Student: The target is a DUF4178 domain-containing protein.

Target sequence: MSVWKRISNLFAKPEPPKAEKSMLHLNPGDICEVSLVTYEVVGRVHNRARNAVVLTLQDGNQVSYLHIEERETLQFGLYQAIDGRLDNPEEVPTILELDDITYHLEEQYFGHVTVMGRAPFRQGGEQHVWQYQSDDYHLLRVEWQDGRFMLYEGEEVITGDVKVIRAS

Starting minibinder sequence: MERRLYRVIYEGKTYLAYLIDESEDGRLKFRPIDGGGIHRVYYNKKSEIYRIAYRESPNSIRMQRAKKEEVELVELV

Tutor: All the structures and binding effects we discuss are computed predictions, not measurements.

Student: Determine whether binding rises after the binder swaps Arg51Leu/Asn59Asp.

Tutor: Yes, it is predicted to rise, and this design becomes the reference, the best so far, on which further swaps are made. On binder strand 5, Arg51 touches target Asp83 and Leu98 and forms a salt bridge with Asp99; leucine instead rests against target Gly84. In a binder loop, Asp59 keeps the backbone hydrogen bonds to target Thr94 and Ile95 and engages Thr94 more closely. Either swap could be responsible.

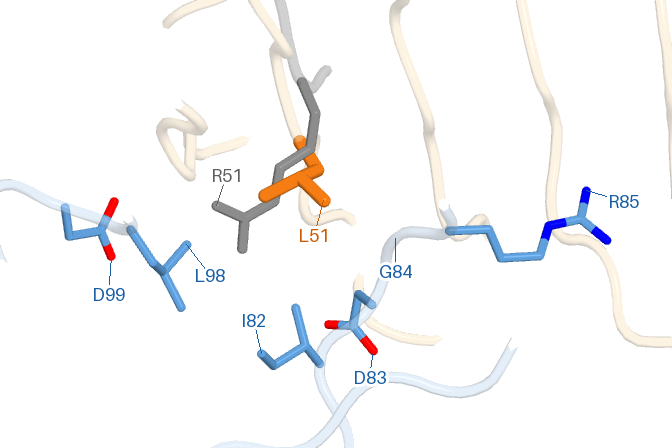
Arg51Leu is shown with the old side chain gray, the new one orange, and target residues, including Asp83, Gly84 and Asp99, blue. Here and below, any dashes link polar atoms that lie close in one sampled model; a bond that most other predictions lack is treated as absent in the text.

Student: What's Leu51Arg/Ile61Ser likely to do to binding?

Tutor: Likely diminish it greatly, so the reference stays. On binder strand 6, Ile61 pairs its backbone with target Ile95 and Glu97 and leans on Pro93. The variant cannot be placed reliably, so its contacts are unknown. Small, polar serine may support that strand pairing poorly, but the return of Arg51 may also contribute.

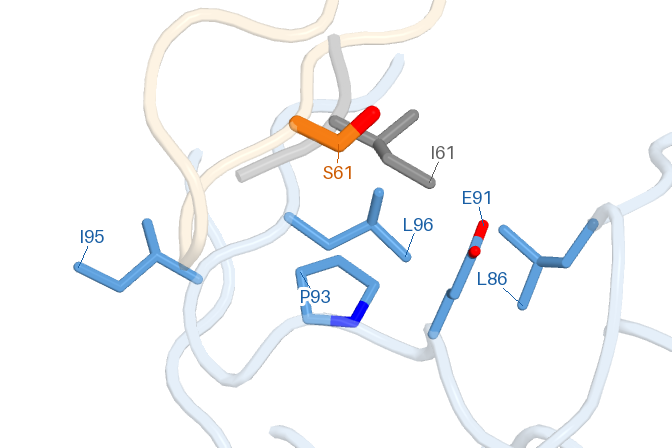
Ile61Ser is shown with target Pro93, Ile95 and Leu96.

Student: I'm deciding whether to order the Arg62His variant. Does it bind better or worse than the reference?

Tutor: Neither; predicted binding is about the same, and Arg62 stays. Both side chains lie against target Glu97 from strand 6. Histidine adds a hydrogen bond to the backbone of target Asp99, and binder Gln64 also bonds to that residue, without apparent benefit.

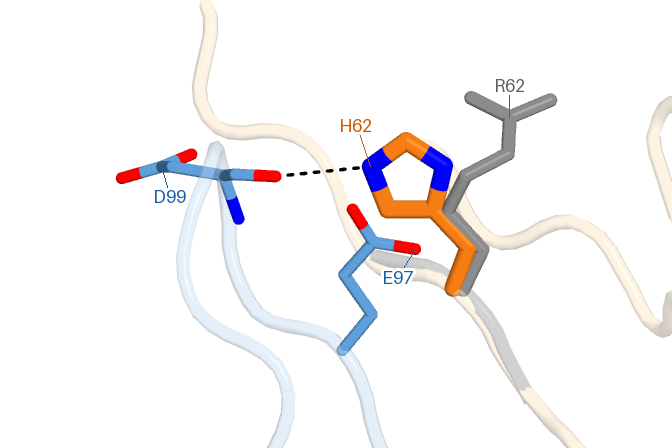
Arg62His appears beside target Glu97 and Asp99.

Student: Does Arg65Lys weaken the interaction with the target?

Tutor: Yes, it weakens the modelled interaction, so Arg65 stays. This strand 6 arginine lies against target Leu98 and Asp99 and forms salt bridges with both Asp99 and Glu153. Lysine keeps the charge and packing but loses the Asp99 bridge. Arginine's broad, branched tip probably spans two carboxylates better than lysine's single amino group.

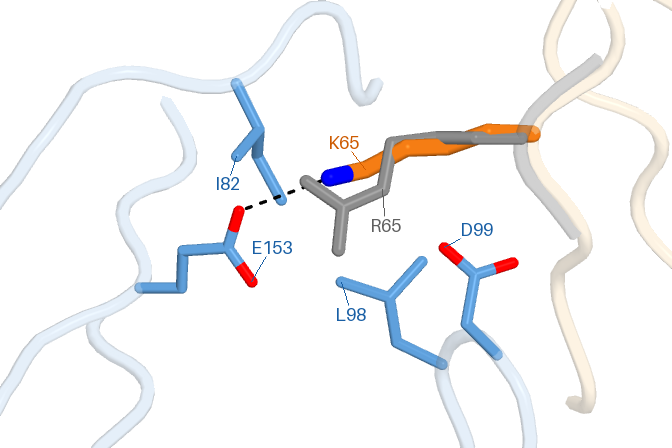
Arg65Lys is drawn with target Leu98, Asp99 and Glu153.

Student: Say whether Lys29Gln/Ile61Leu hurts or helps binding.

Tutor: It helps, by prediction, and both swaps enter the reference. On strand 3, Lys29 gives up a salt bridge with target Asp87, and glutamine finds no lasting contact. Leu61 preserves the backbone pairing while its side chain shifts from target Pro93 to Leu96. A better hydrophobic fit could outweigh the lost bridge, though this round doesn't separate the swaps.

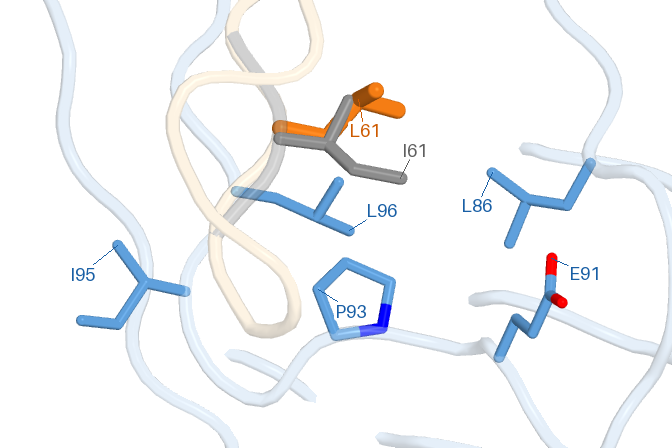
Ile61Leu is shown near target Pro93, Ile95 and Leu96.

Student: What's the likely effect of Arg62Ala/Arg65Ala?

Tutor: Likely a large loss in binding, and neither swap is kept. No trustworthy arrangement of the complex emerges. Alanine is too short to replace Arg62 against target Glu97 and cannot make Arg65's salt bridges to target Asp99 and Glu153. The lysine result makes position 65 a suspect, but both truncations may matter.

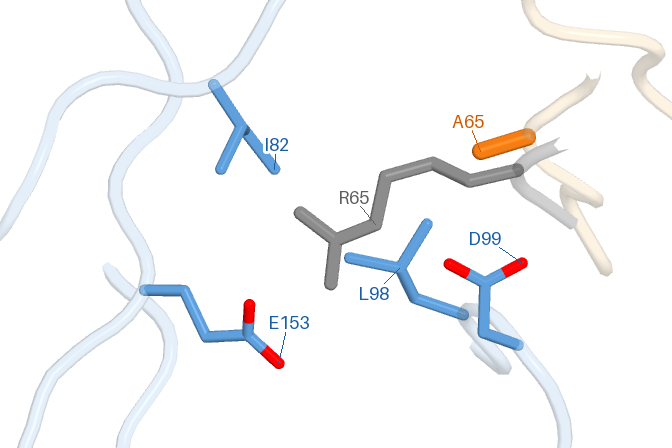
Arg65Ala appears with target Leu98, Asp99 and Glu153.

Student: Determine whether binding rises after Arg27Phe/Arg65Trp.

Tutor: No, predicted binding falls sharply, and the reference stands. On strand 3, Phe27 touches target Asp83 and Arg85 but loses arginine's salt bridge to Asp83. Trp65 spreads over target Ile82, Asp83, Leu98 and Asp99, yet forms neither of Arg65's bridges. Extra packing is probably a poor substitute for charge in this acidic patch, although Phe27's share is unknown.

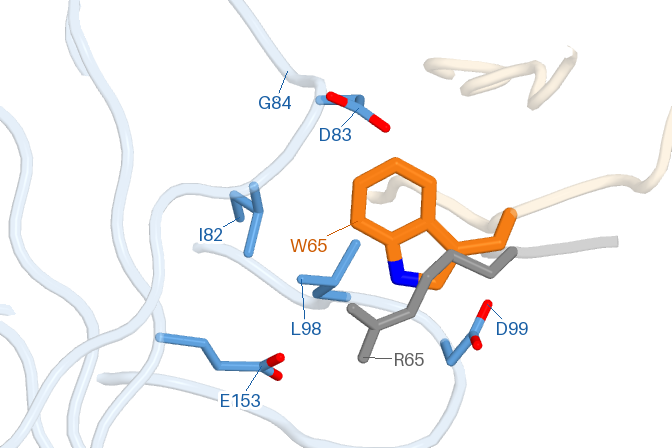
Arg65Trp is drawn among target Ile82, Asp83, Leu98, Asp99 and Glu153.

Student: What's Arg31Leu likely to do to binding?

Tutor: Likely nothing, so Arg31 remains. Neither side chain makes a lasting contact with the target from this strand 3 position, which probably explains why such a different chemistry is tolerated.

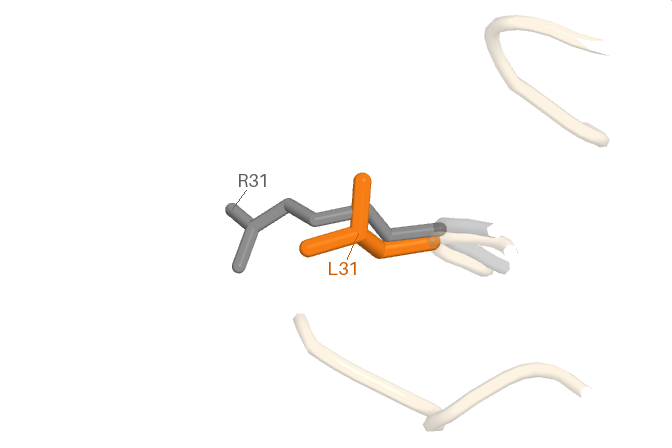
Arg31Leu is shown with no target residue near enough to draw.

Student: Suppose I order Leu51Met/Met63Leu. Does it bind better or worse than the reference?

Tutor: Worse; predicted binding drops, and both are left behind. Leu51 now only grazes the target, whereas methionine settles against its Gly84 and Leu98. On strand 6, position 63 keeps its backbone bonds to target Glu97 and Asp99, but leucine touches target Leu96 and Leu98 instead of Leu151. Methionine's longer, flexible reach may matter there, though either swap could cause the drop.

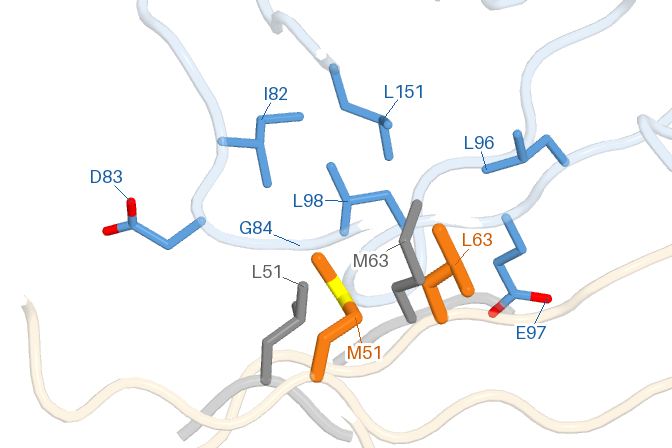
Met63Leu and Leu51Met appear with target Gly84, Leu96, Leu98 and Leu151.

Student: Does Leu51Ala/Asp59Thr weaken the interaction?

Tutor: Yes, it is predicted to, so the reference holds. Ala51 loses even leucine's light touch on target Leu98, and Thr59 keeps the backbone bonds but engages target Thr94 less. Binder Leu61 and Met63 also lose their contacts with target Leu96 and Leu151, respectively. That looser hydrophobic packing may be the cost, but I can't assign it to one swap.

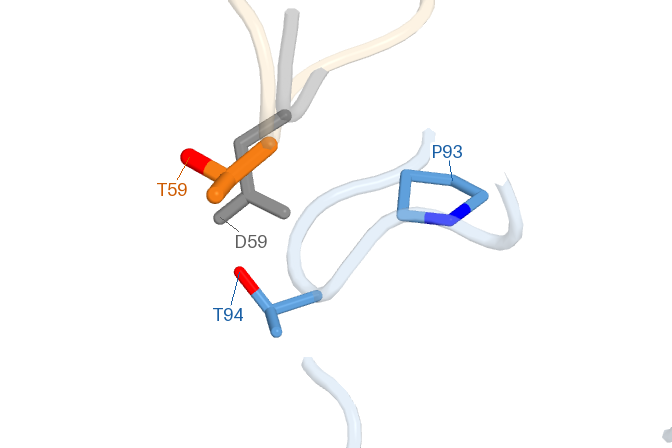
Asp59Thr is shown beside target Pro93 and Thr94.

Student: Say whether Arg55Glu/Asp59Ser hurts or helps.

Tutor: Neither, in the prediction, and the pair isn't kept. Arg55, on strand 5, only brushes target Glu91 and Pro93, and glutamate has no steady partner. Ser59 loses some contact with target Thr94 but retains the backbone bonds to Thr94 and Ile95. Neither original side chain seems essential here.

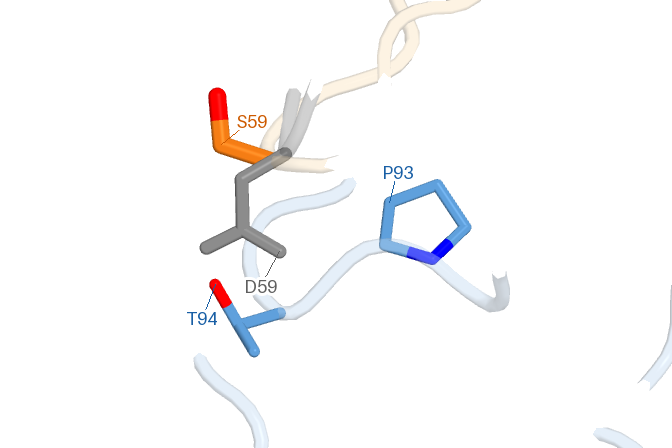
Asp59Ser is drawn next to target Pro93 and Thr94.

Student: What's the likely effect of His39Asn/Asp59Asn?

Tutor: Likely no real change, so the reference stays. On strand 4, histidine and asparagine at 39 both just skim target Asp87. Asn59 reproduces aspartate's contacts with target Thr94 and Ile95, suggesting that these don't need a negative charge.

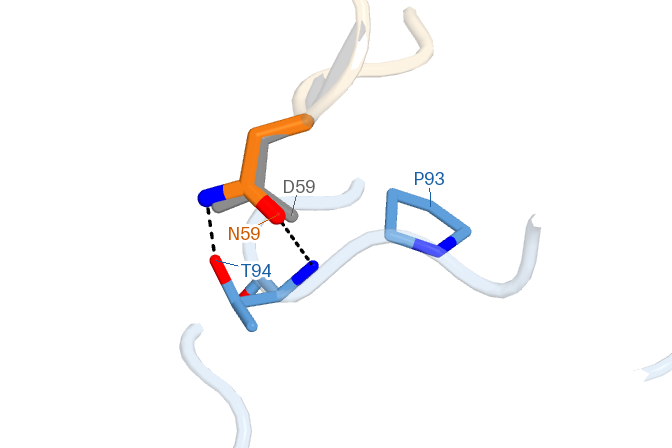
Asp59Asn appears with target Pro93 and Thr94.

Student: Determine whether binding rises after Asp59Ile.

Tutor: No, computed binding stays flat, and Asp59 remains. Isoleucine's side chain cannot hydrogen-bond to target Thr94, yet the backbone pairing with Thr94 and Ile95 survives. That pairing may be what counts, although new contacts from binder Arg55 to target Glu91 and binder Leu61 to target Pro93 could compensate.

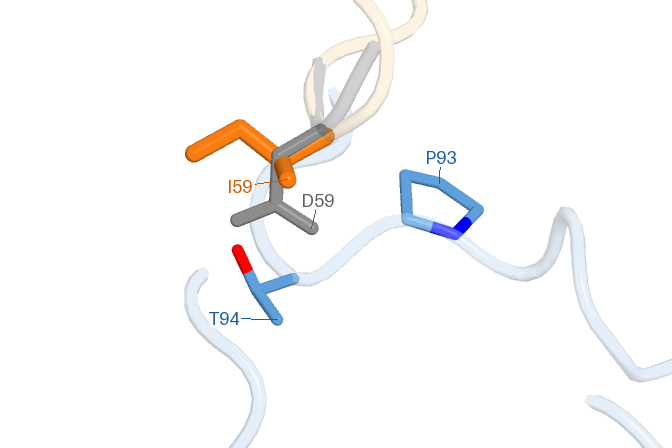
Asp59Ile is shown near target Pro93 and Thr94.

Student: What's Asp59Tyr/Arg62His likely to do to binding?

Tutor: Likely nothing, and neither is carried forward. Bulky Tyr59 gives up aspartate's packing against target Thr94 but preserves the backbone pairing. His62 lies against target Glu97, as arginine does, and adds a hydrogen bond to it. This fits the tolerance already seen at both positions.

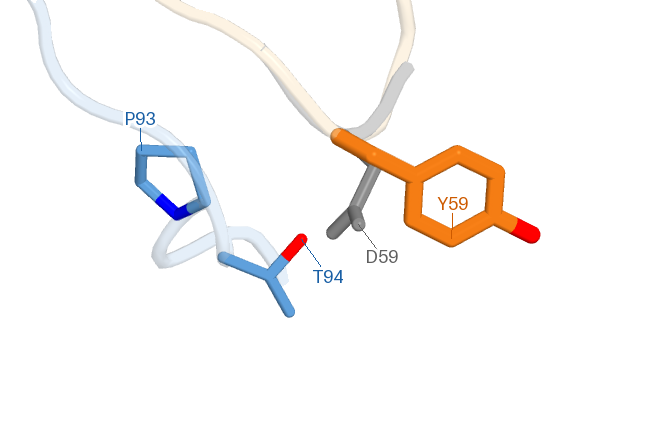
Asp59Tyr is drawn beside target Pro93 and Thr94.

Student: I'm considering ordering Asp59Asn alone. Better or worse than the reference?

Tutor: Neither; expected binding is about the same, so Asp59 stays. The contacts with target Thr94 and Ile95 are unchanged. Because this undoes one first-round swap at no apparent cost, Arg51Leu looks the likelier source of that gain, though the binder has since changed elsewhere.

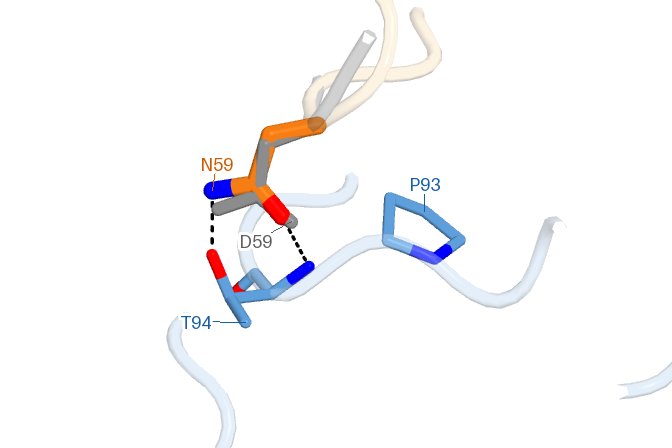
Asp59Asn is pictured alongside target Pro93 and Thr94.

Student: Does Arg27Ile weaken the interaction?

Tutor: No, the modelled interaction tightens, and Ile27 joins the reference. Arginine's salt bridge with target Asp83 gives way to simple packing against that residue, which alone doesn't explain a gain. Perhaps isoleucine, branched near the backbone, suits the strand, or removing a positive charge near target Arg85 helps. Phe27 also removes that charge, but its pairing with Arg65Trp prevents a fair comparison.

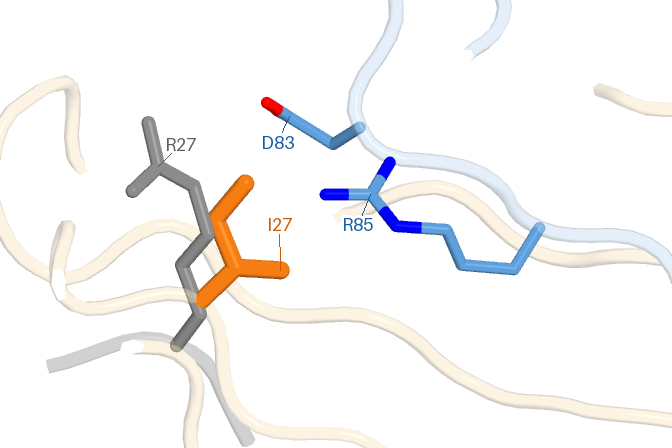
Arg27Ile appears with target Asp83 and Arg85.

Student: Say whether Tyr42Gln/Met63Tyr hurts or helps.

Tutor: It hurts predicted binding badly, so the reference stands. On strand 4, Gln42 retains tyrosine's contacts with target Gly84 and Arg85. Tyr63 keeps the backbone pairing but touches target Leu86 and Leu96 instead of Leu151. Meanwhile, binder Asn44 loses its hydrogen bond to target Asp83, and binder Leu61 leaves target Leu96. A rigid ring at 63 may disturb the fit, though removing the ring at 42 could also be costly.

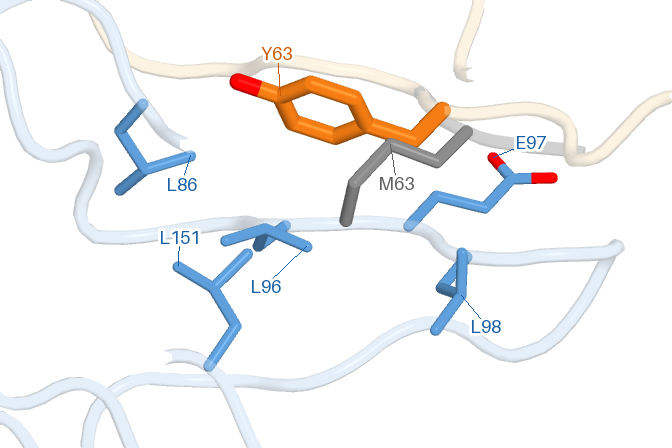
Met63Tyr is shown among target Leu86, Leu96, Leu98 and Leu151.

Student: What's the likely effect of Asn44Leu/Arg55Lys?

Tutor: Likely a large loss in binding, and neither is kept. On strand 4, Leu44 still touches target Asp83 but cannot make asparagine's hydrogen bond. In this reference Arg55 forms a salt bridge with target Asp87, whereas Lys55 merely grazes target Glu91. Binder Tyr42 also loses its hold on target Gly84 and the Arg85 backbone. Losing several anchors on one target loop plausibly explains the drop, without singling out either swap.

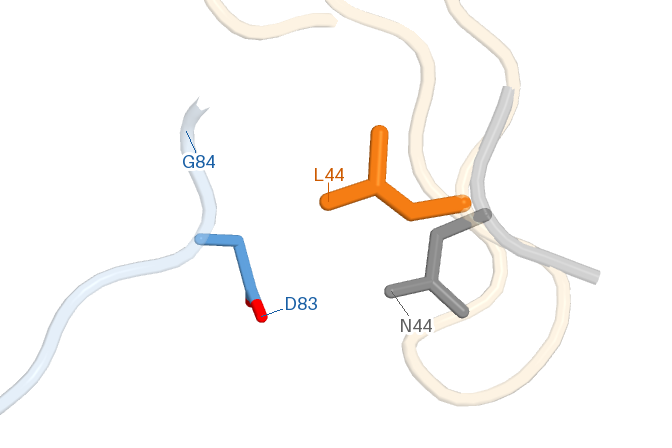
Asn44Leu is shown by target Asp83 and Gly84, with the old binder laid onto the new pose.

Student: Which design comes out best overall?

Tutor: The reference carrying Arg27Ile/Lys29Gln/Arg51Leu/Asn59Asp/Ile61Leu. It is predicted to bind far better than the starting design, with a confidently modelled interface.

Final sequence: MERRLYRVIYEGKTYLAYLIDESEDGILQFRPIDGGGIHRVYYNKKSEIYLIAYRESPDSLRMQRAKKEEVELVELV

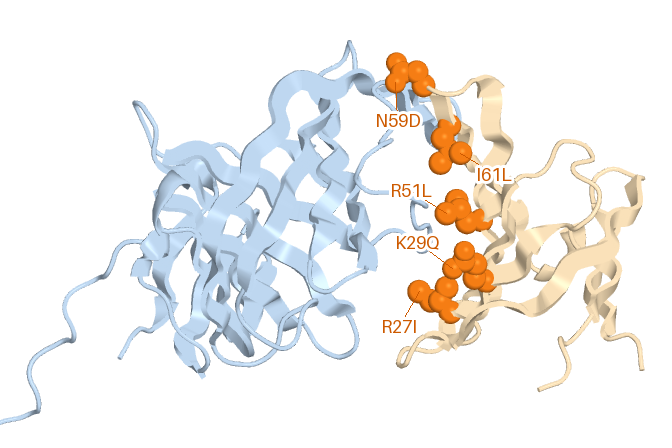
The whole final complex shows the target in pale blue and the binder in pale orange, with side chains that differ from the start as orange spheres.

Student: So what does this target want from a binder?

Tutor: The predictions favor a binder strand paired along the target's own, with the backbones of binder positions 59, 61 and 63 bonding to target Thr94, Ile95, Glu97 and Asp99. Position 59 accepts varied side chains, and 62 takes arginine or histidine. The favored hydrophobic contacts are binder Leu61 against target Leu96 and binder Met63 against target Leu151, though that evidence comes from paired swaps. At 65, arginine bridging target Asp99 and Glu153 is preferred even over lysine.

Facing the target loop from Asp83 to Asp87, the predictions favor isoleucine over arginine at binder position 27, and probably leucine at 51. They also favor a design with polar anchors there: binder Asn44 bonded to target Asp83, binder Tyr42 to the target's Arg85 backbone, and binder His39, Arg40 and Arg55 to target Asp87, although 39 and 55 tolerate swaps in an earlier reference.

They argue against replacing Arg65 and, less certainly because the swaps come in pairs, against serine at 61, leucine or tyrosine at 63, glutamine at 42, leucine at 44, and alanine or methionine at 51. Avoid adding contacts for their own sake: extra hydrogen bonds can leave predicted binding flat, while a swap that gives up a salt bridge can improve it.